The target is a ferritin-like domain-containing protein from a Gammaproteobacteria bacterium.

Target sequence: MKVETLGHLVAWSGAVHRELAERLSTAAERAEDGPSKWFIEYSAKHEAKMAEEIAGLDRSVDGKARATWLYDWLDHPPQPPERITGDATGDLSFNAISRAVFEVHNQIMSTFQQLLPRADIPEAKELIEQAINLEEGHTRQMAQQMNRIHDM

Starting minibinder: SDSDDDDSDFENLSREEKKEIFIGIIAMYNYAMFLIDRAIRNDADKDSEKVRKLKSLLDQFSDAVDSALKGGSGFKEAKNIYKEIAKVAKQ

In silico complex, binder last:
Amino acid sequence: MKVETLGHLVAWSGAVHRELAERLSTAAERAEDGPSKWFIEYSAKHEAKMAEEIAGLDRSVDGKARATWLYDWLDHPPQPPERITGDATGDLSFNAISRAVFEVHNQIMSTFQQLLPRADIPEAKELIEQAINLEEGHTRQMAQQMNRIHDM
Amino acid sequence: SDSDDDDSDFENLSREEKKEIFIGIIAMYNYAMFLIDRAIRNDADKDSEKVRKLKSLLDQFSDAVDSALKGGSGFKEAKNIYKEIAKVAKQ
């Protein structure tokens, strides 16, 4: 995927989450029933939901924001989704999967954060902020679920 | 640390109850990683005492979660570490 505009970058982030969801879903089939399998299945569903929410954002985005040219604003071009996610499921241990998923999310967040100081039109800044908020907000809501279960 | 009470209680839970507990711990771990990443990005000193403490807490959290997933112990420890990460990240 060639990423030249902000719209391309948003689509890239959705494609990364979708690729990760597919890899995790396939990996779950290899996992023995138990906590590791449950973790991988949950992670796959989480990534798929992120991809769908980003697709929704992409469909609603302002045309000026979508067409904003990135030039050389990124220090490095985004890697293809399959390259970013390629090693995520090689080791099915909790620590390996969690680190791989975190590294993927960090690359996406880092990429959008690089753009904030360089985007000089309001529509582009708003889209970048929406992408960042979507990534973080969903994860925060899921973490709060644990507090309710244990406190109950 | 002594976490034998967690082992006993966990072994008696239904499959769905165990699944819900593990999903909750995993969600807490994933969000802790986001909190730590944001705290590091916003810190002017990437080697500050706060950043070093957060990295140490994440290592401890990872160990506690791994222990819980393998043996059903350490759930209370993992939750306590998560709460400390959230507190330190807000400072």

All structures and binding outcomes here are computed, not measured.

Trial 1 applies Lys18Tyr/Phe22Gln in the binder's second helix and Lys83Tyr in its fourth. The starting design has no reliable placement on the target, so the old residues have no assignable contacts. With these changes, predicted binding weakens. The variant also fails to settle, leaving no contacts to explain the decline, and the start remains the incumbent.

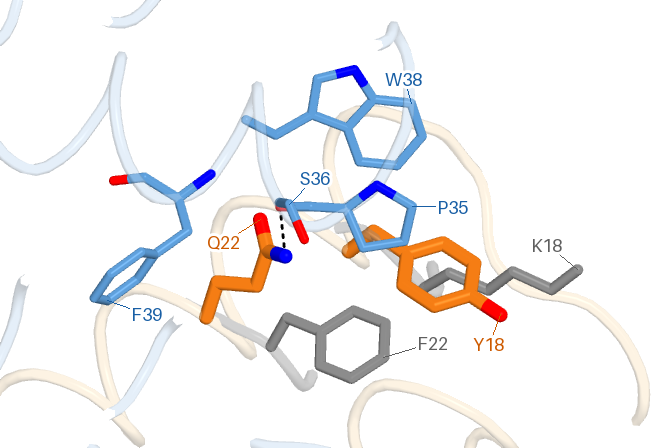
Phe22Gln and Lys18Tyr near target Pro35, Trp38 and Phe39, with old side chains gray, new ones orange and target residues blue. In every panel, a dashed line is a polar contact in that particular model; the discussion ignores those that don't recur across predictions.

Trial 2 makes Ile23Val/Ala27Asp in the second helix and Lys83Leu in the fourth, again with no known contacts to start from. Modelled binding is roughly preserved. The placement is still uncertain, so the tie says little about these positions, and nothing is kept.

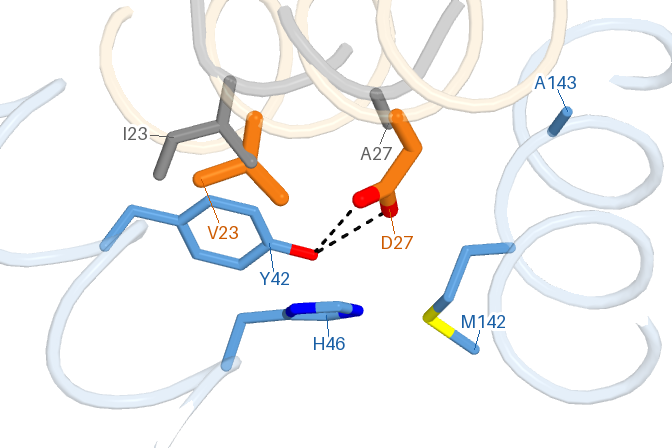
Ala27Asp and Ile23Val near target Tyr42, His46, Met142 and Ala143.

Trial 3 makes Ile21Lys/Phe22Tyr/Met28Lys, at three hydrophobic second-helix residues of the still unplaced binder. The bottom line is greatly improved predicted binding, and this variant becomes the incumbent. The binder now docks, with Tyr22 against target Pro35 and Trp38. Lys21 has no lasting partner, and Lys28 only grazes target Ala143. The lysines may favor one orientation by making the helix's flank less greasy, but no change can be credited alone.

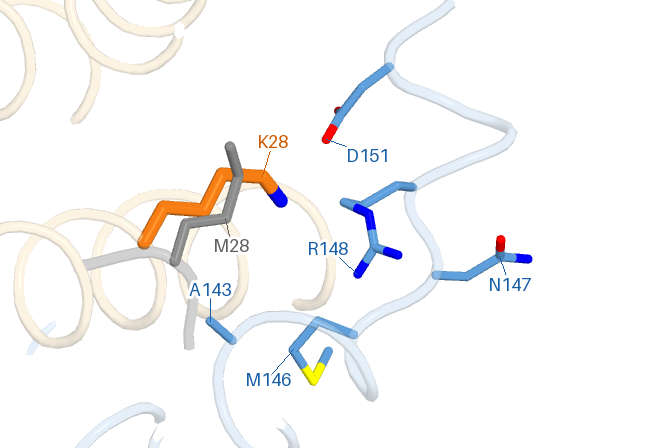
Met28Lys near target Ala143, Met146, Asn147 and Asp151.

Trial 4 tests Ile23Leu/Ile26Thr/Asn30Thr, midway along the second helix. Ile23 rests on target Trp38, Phe39, Tyr42 and Met146, Ile26 lies on target Pro35, Phe39 and Phe94, and Asn30 hydrogen-bonds to the backbone of target Ser98. Evaluated computationally, the set neither helps nor hurts appreciably, and the incumbent stays. Leu23 keeps the same partners, Thr26 loses only Pro35, and Thr30 still hydrogen-bonds to Ser98. Similar size and shape probably allow similar packing.

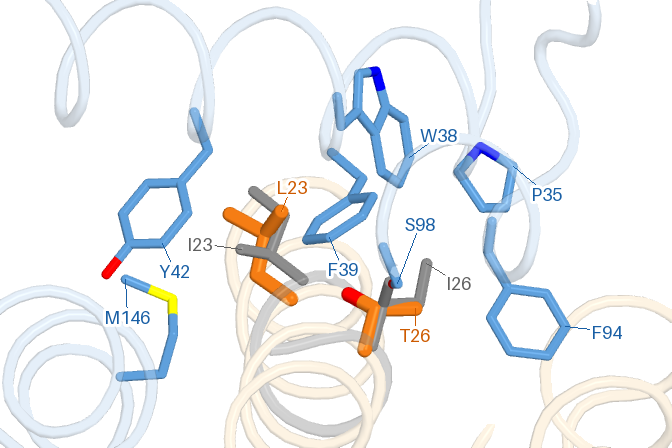
Ile23Leu and Ile26Thr beside target Pro35, Trp38, Phe39, Tyr42 and Phe94.

Trial 5 introduces Met33Pro/Asp37Thr/Ser62Asn. Met33 lies across target Ser98, Arg99 and Phe102, Asp37 meets the same Phe102, and third-helix Ser62 brushes target Phe94 and Asn95. By the model's reckoning, the variant is a far weaker binder than the incumbent. The pose moves, and none of the new residues holds a contact. Proline is a natural suspect, since it removes methionine's reach and breaks the helix's backbone hydrogen bonding.

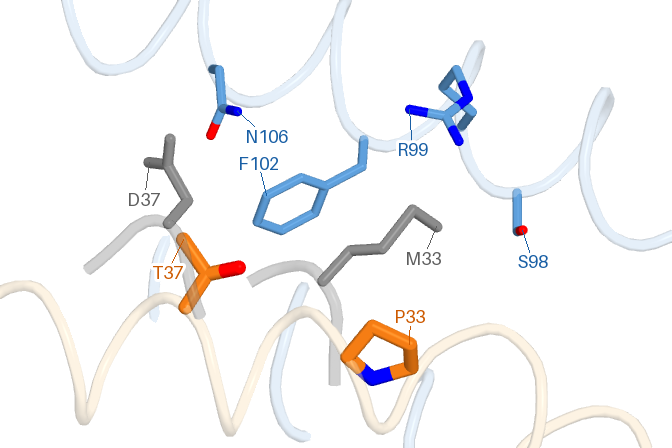
Met33Pro and Asp37Thr near target Ser98, Arg99, Phe102 and Asn106.

Trial 6 tries Lys21His/Tyr22Trp/Ile23Tyr. Lys21 is free of the target, Tyr22 covers target Pro35 and Trp38, and Ile23 sits on the target's aromatic cluster and Met146. When these changes are applied, binding is expected to weaken sharply. His21 reaches target His150, Trp22 keeps its partners, and Tyr23 loses target Phe39. Binder Ile26 trades target Phe94 for Tyr42. The larger rings may crowd this patch, and new salt bridges to target Glu41 and Arg99 apparently do not compensate.

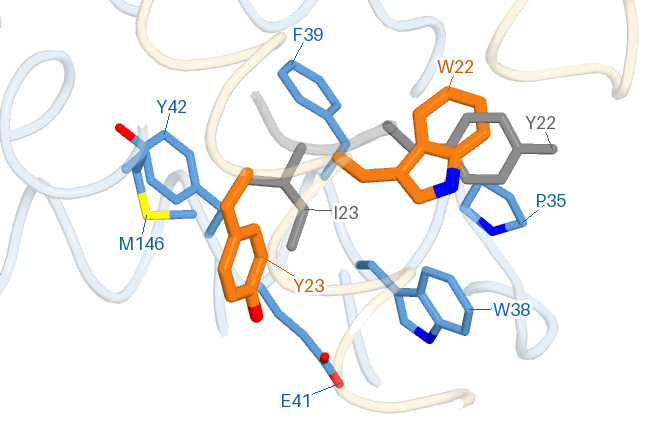
Ile23Tyr and Tyr22Trp beside target Pro35, Trp38, Phe39 and Tyr42.

Trial 7 makes Lys21Phe/Tyr29Met/Arg38Glu. Lys21 has no regular partner, Tyr29 leans on target Phe94 and Ser98, and Arg38 just reaches target Glu136. Predicted binding is severely impaired, and the binder no longer finds a dependable placement. Losing the Tyr29 ring, bringing an acid near target Glu136 and exposing a hydrophobe at 21 could each contribute.

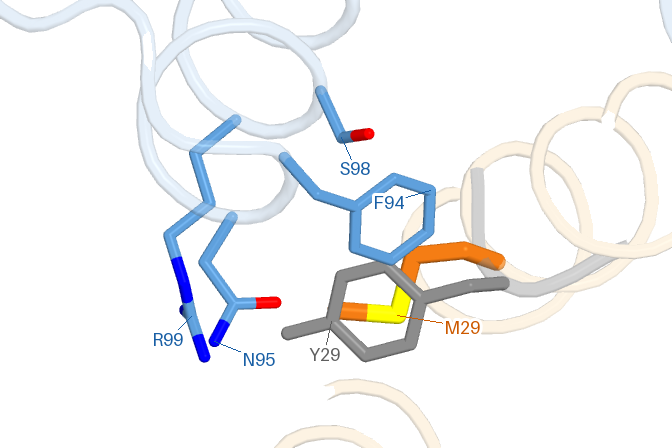
Tyr29Met near target Phe94, Asn95, Ser98 and Arg99.

Trial 8 applies Arg15Glu/Phe34Gln/Arg41Asn along the second helix. Arg15 forms a salt bridge with target Asp33, Phe34 contacts target Phe102, Met109, Glu136 and Thr139, and Arg41 hydrogen-bonds to target Asn106. On balance, computed binding is about the same, so the incumbent stands. Glu15 lies against target Trp38, and Asn41 disengages. Gln34 keeps Thr139 and hydrogen-bonds to the Glu136 backbone, perhaps offsetting the lost ring. Both arginines seem dispensable here.

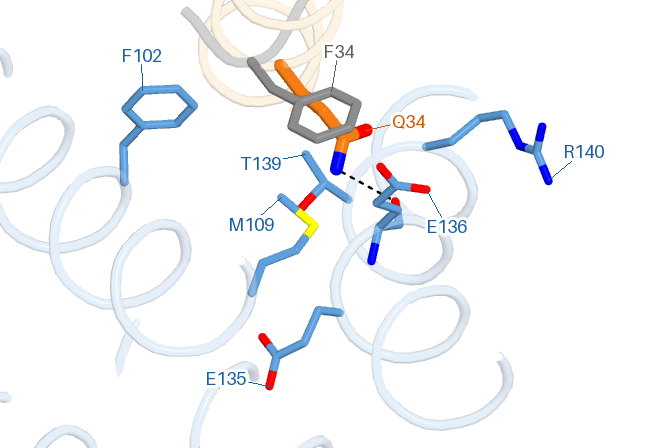
Phe34Gln among target Phe102, Met109, Glu136 and Thr139.

Trial 9 replaces three second-helix tyrosines through Tyr22Phe/Tyr29Leu/Tyr31Lys. Their target partners are, respectively, Pro35 and Trp38, Phe94 and Ser98, and Thr139 and Arg140. In the calculation, the set hurts binding badly, and no credible pose survives. Lys31 may be repelled by target Arg140. As in trial 7, losing Tyr29 accompanies losing the pose, which suggests a role for its ring without isolating it.

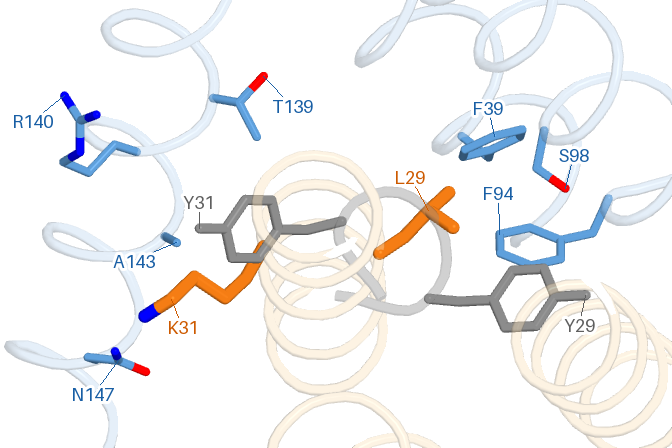
Tyr31Lys and Tyr29Leu near target Phe94, Ser98, Thr139 and Arg140.

Trial 10 tests Lys21Asn/Phe34Val/Val65Ile. Lys21 is unengaged, Phe34 spans the target from Phe102 and Met109 to Glu136 and Thr139, and third-helix Val65 touches target Phe94. The model rates this variant far below the incumbent. Asn21 skims target His150, Ile65 stays on Phe94, and Val34 loses Phe102 and Met109. Binder Ile23 also leaves target Trp38 and Phe39. Trial 8 tolerates similar losses, but valine lacks glutamine's hydrogen bond and suits a helix less well, which may matter.

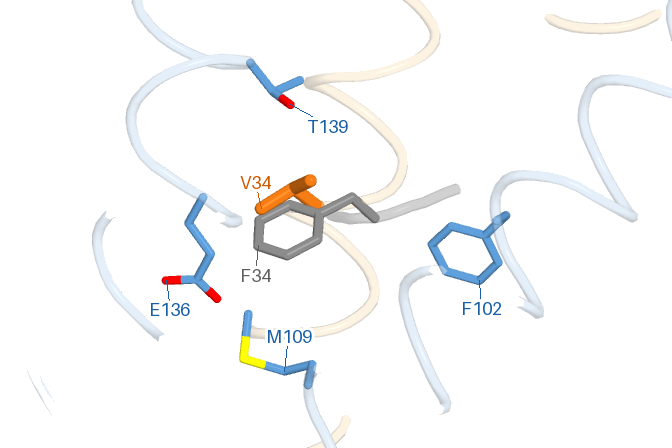
Phe34Val among target Phe102, Met109, Glu136 and Thr139.

Trial 11 makes Asp4Val/Asn30Leu/Ser62His. Asp4 sits in a loop without a target partner, Asn30 hydrogen-bonds to the backbone of target Ser98, and Ser62 lightly meets target Phe94 and Asn95. With these changes, binding is predicted to strengthen greatly, and all three enter the incumbent. Leu30 nestles against target Ser98, Val101, Phe102 and Met142, His62 lies against Phe94 and Asn95, and Val4 stays unengaged. Binder Ile23 gives up target Phe39 and Met146. Leucine plausibly fills a hydrophobic hollow that asparagine and threonine leave open, though its share of the gain is unknown.

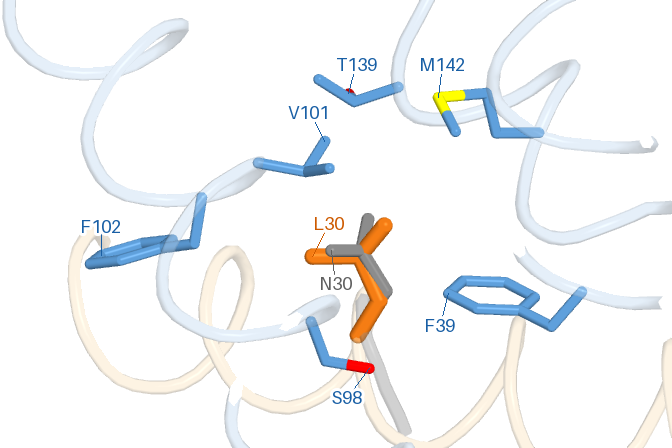
Asn30Leu among target Phe39, Ser98, Val101, Phe102 and Met142.

Trial 12 tries Arg15Lys/Ala27Val/His62Leu. Arg15 pairs with target Asp33, Ala27 grazes target Phe39, Tyr42, Met142 and Ala143, and His62 rests on target Phe94 and Asn95. Modelled binding is heavily impaired. Lys15 loses the salt bridge, Val27 meets target Met146, and Leu62 adds target Arg99 to its partners. The pose shifts, parting binder Ile26 from target Pro35 and binder Tyr29 from target Asn95. Valine may be too bulky for the space alanine occupies.

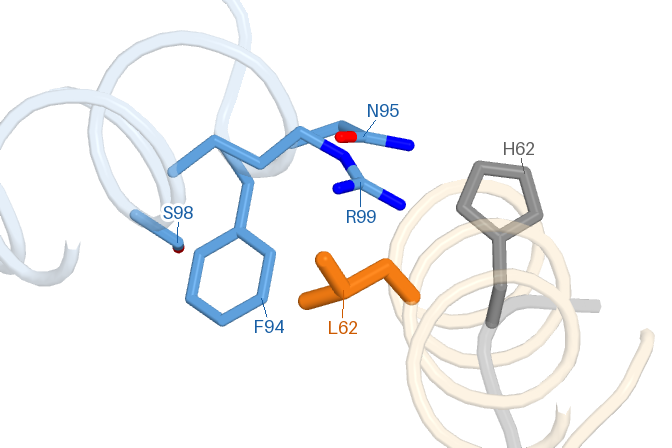
His62Leu beside target Phe94, Asn95, Ser98 and Arg99.

Trial 13 applies Glu20Ala/Ile26Thr/Asp37Glu in the second helix. Glu20 touches target Asn147, Ile26 covers target Pro35, Phe39 and Phe94, and Asp37 meets target Phe102. The predicted result is much poorer binding. Ala20 only skims target Met146 and His150, Thr26 again loses Pro35, and Glu37 adds target Asn106. Binder Asp66 also leaves target Phe94. Ile26Thr is tolerated in trial 4, so the other changes or the different background may be responsible; the contacts do not settle it.

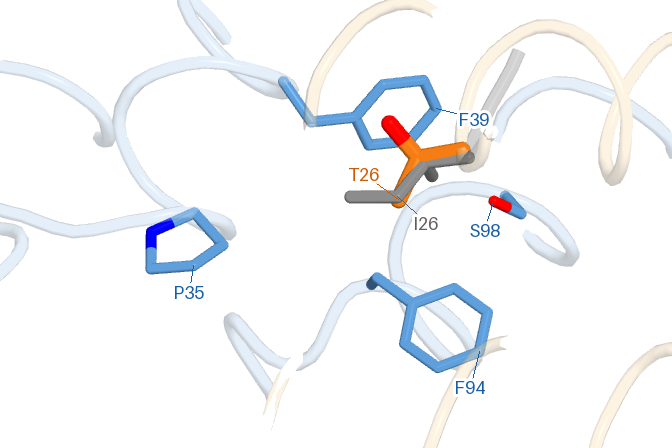
Ile26Thr beside target Pro35, Phe39, Phe94 and Ser98.

Trial 14 introduces Arg15Ile/Gly24His/Asp37Met. Arg15 bridges to target Asp33, Gly24 lies just within reach of target Gln145, and Asp37 touches target Phe102. Computed binding suffers greatly. Ile15 and His24 find no lasting partners, while Met37 spreads over target Phe102, His105 and Met109. The pose moves, taking binder Ile23 off target Tyr42 and binder Ile26 off target Pro35 and Phe94. Added bulk at 24 or 37 may displace the helix.

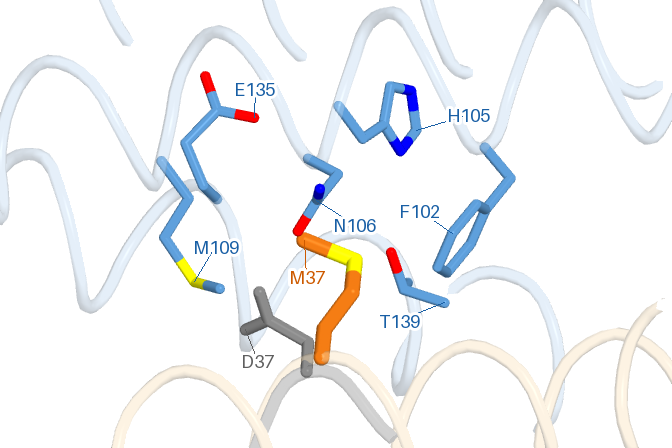
Asp37Met near target Phe102, His105 and Met109, with the old binder laid onto the new pose.

Trial 15 makes Phe34Gln/Asp37Ser/Arg41Ser. Phe34 now rests on target Phe102, His105 and Thr139, Asp37 on target Phe102, and Arg41 hydrogen-bonds to target Asn106. By the model's estimate, the variant binds far more weakly than the incumbent. Gln34 hydrogen-bonds to target His105 and the Glu135 backbone, Ser37 bonds to Asn106, and Ser41 touches target Gln113. The pose shifts, and binder Ile26 again leaves target Pro35 and Phe94. Phe34Gln is tolerated in trial 8, so the cost may come from releasing Phe102 at both 34 and 37.

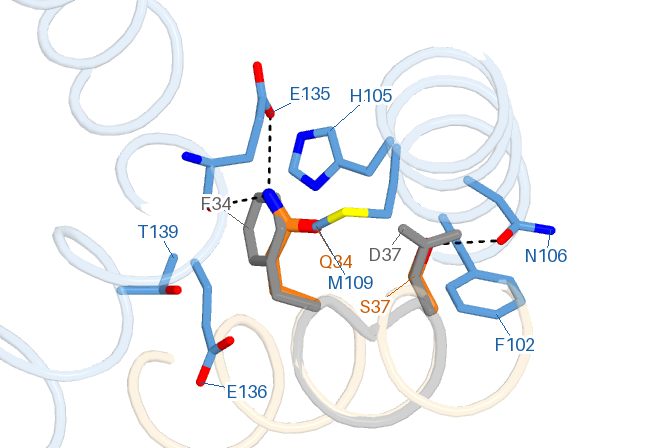
Phe34Gln and Asp37Ser near target Phe102, His105, Asn106 and Glu135, with the old binder laid onto the new pose.

The best design is that of trial 11, which carries Asp4Val/Ile21Lys/Phe22Tyr/Met28Lys/Asn30Leu/Ser62His. It has a confidently modelled interface and is predicted to bind far better than the start.

Final sequence: SDSVDDDSDFENLSREEKKEKYIGIIAKYLYAMFLIDRAIRNDADKDSEKVRKLKSLLDQFHDAVDSALKGGSGFKEAKNIYKEIAKVAKQ

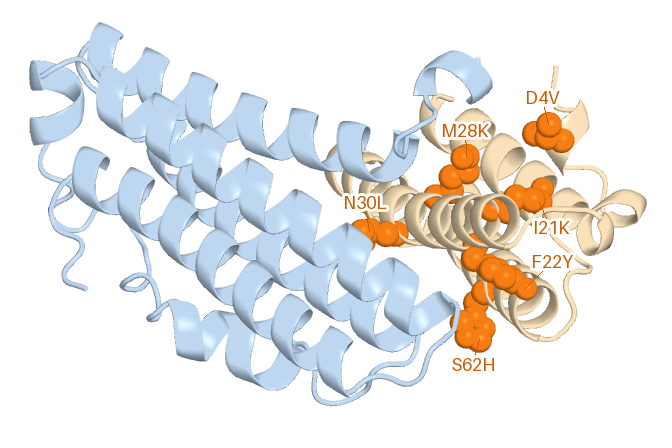
The final complex, with the target pale blue, the binder pale orange and side chains that differ from the start as orange spheres.

The predictions favor a helix that lays hydrophobic side chains across two target patches. At the first, binder Tyr22 and medium-sized aliphatics at 23 and 26 cover target Pro35, Trp38, Phe39 and Tyr42. At the second, binder Leu30, Met33, Phe34 and Asp37 surround target Phe102. Between them, target Phe94 is enclosed by binder Ile26, Tyr29, His62, Val65, Asp66 and Leu69, with Tyr29 also hydrogen-bonding to target Asn95. Binder Tyr31 covers target Thr139, Arg140 and Ala143. Binder Arg15, Arg38 and Arg41 add polar links to target Asp33, Glu136 and Asn106, though those from 15 and 41 appear less essential.

Because every trial combines changes, the cautions are tentative. The predictions favor keeping the tyrosines, Lys21 and Asp37, and leaving 24 and 27 small. They disfavor proline within the binding helix, larger rings at 22 and 23, and new contacts gained at the cost of shifting the binder off target Pro35 and Phe94.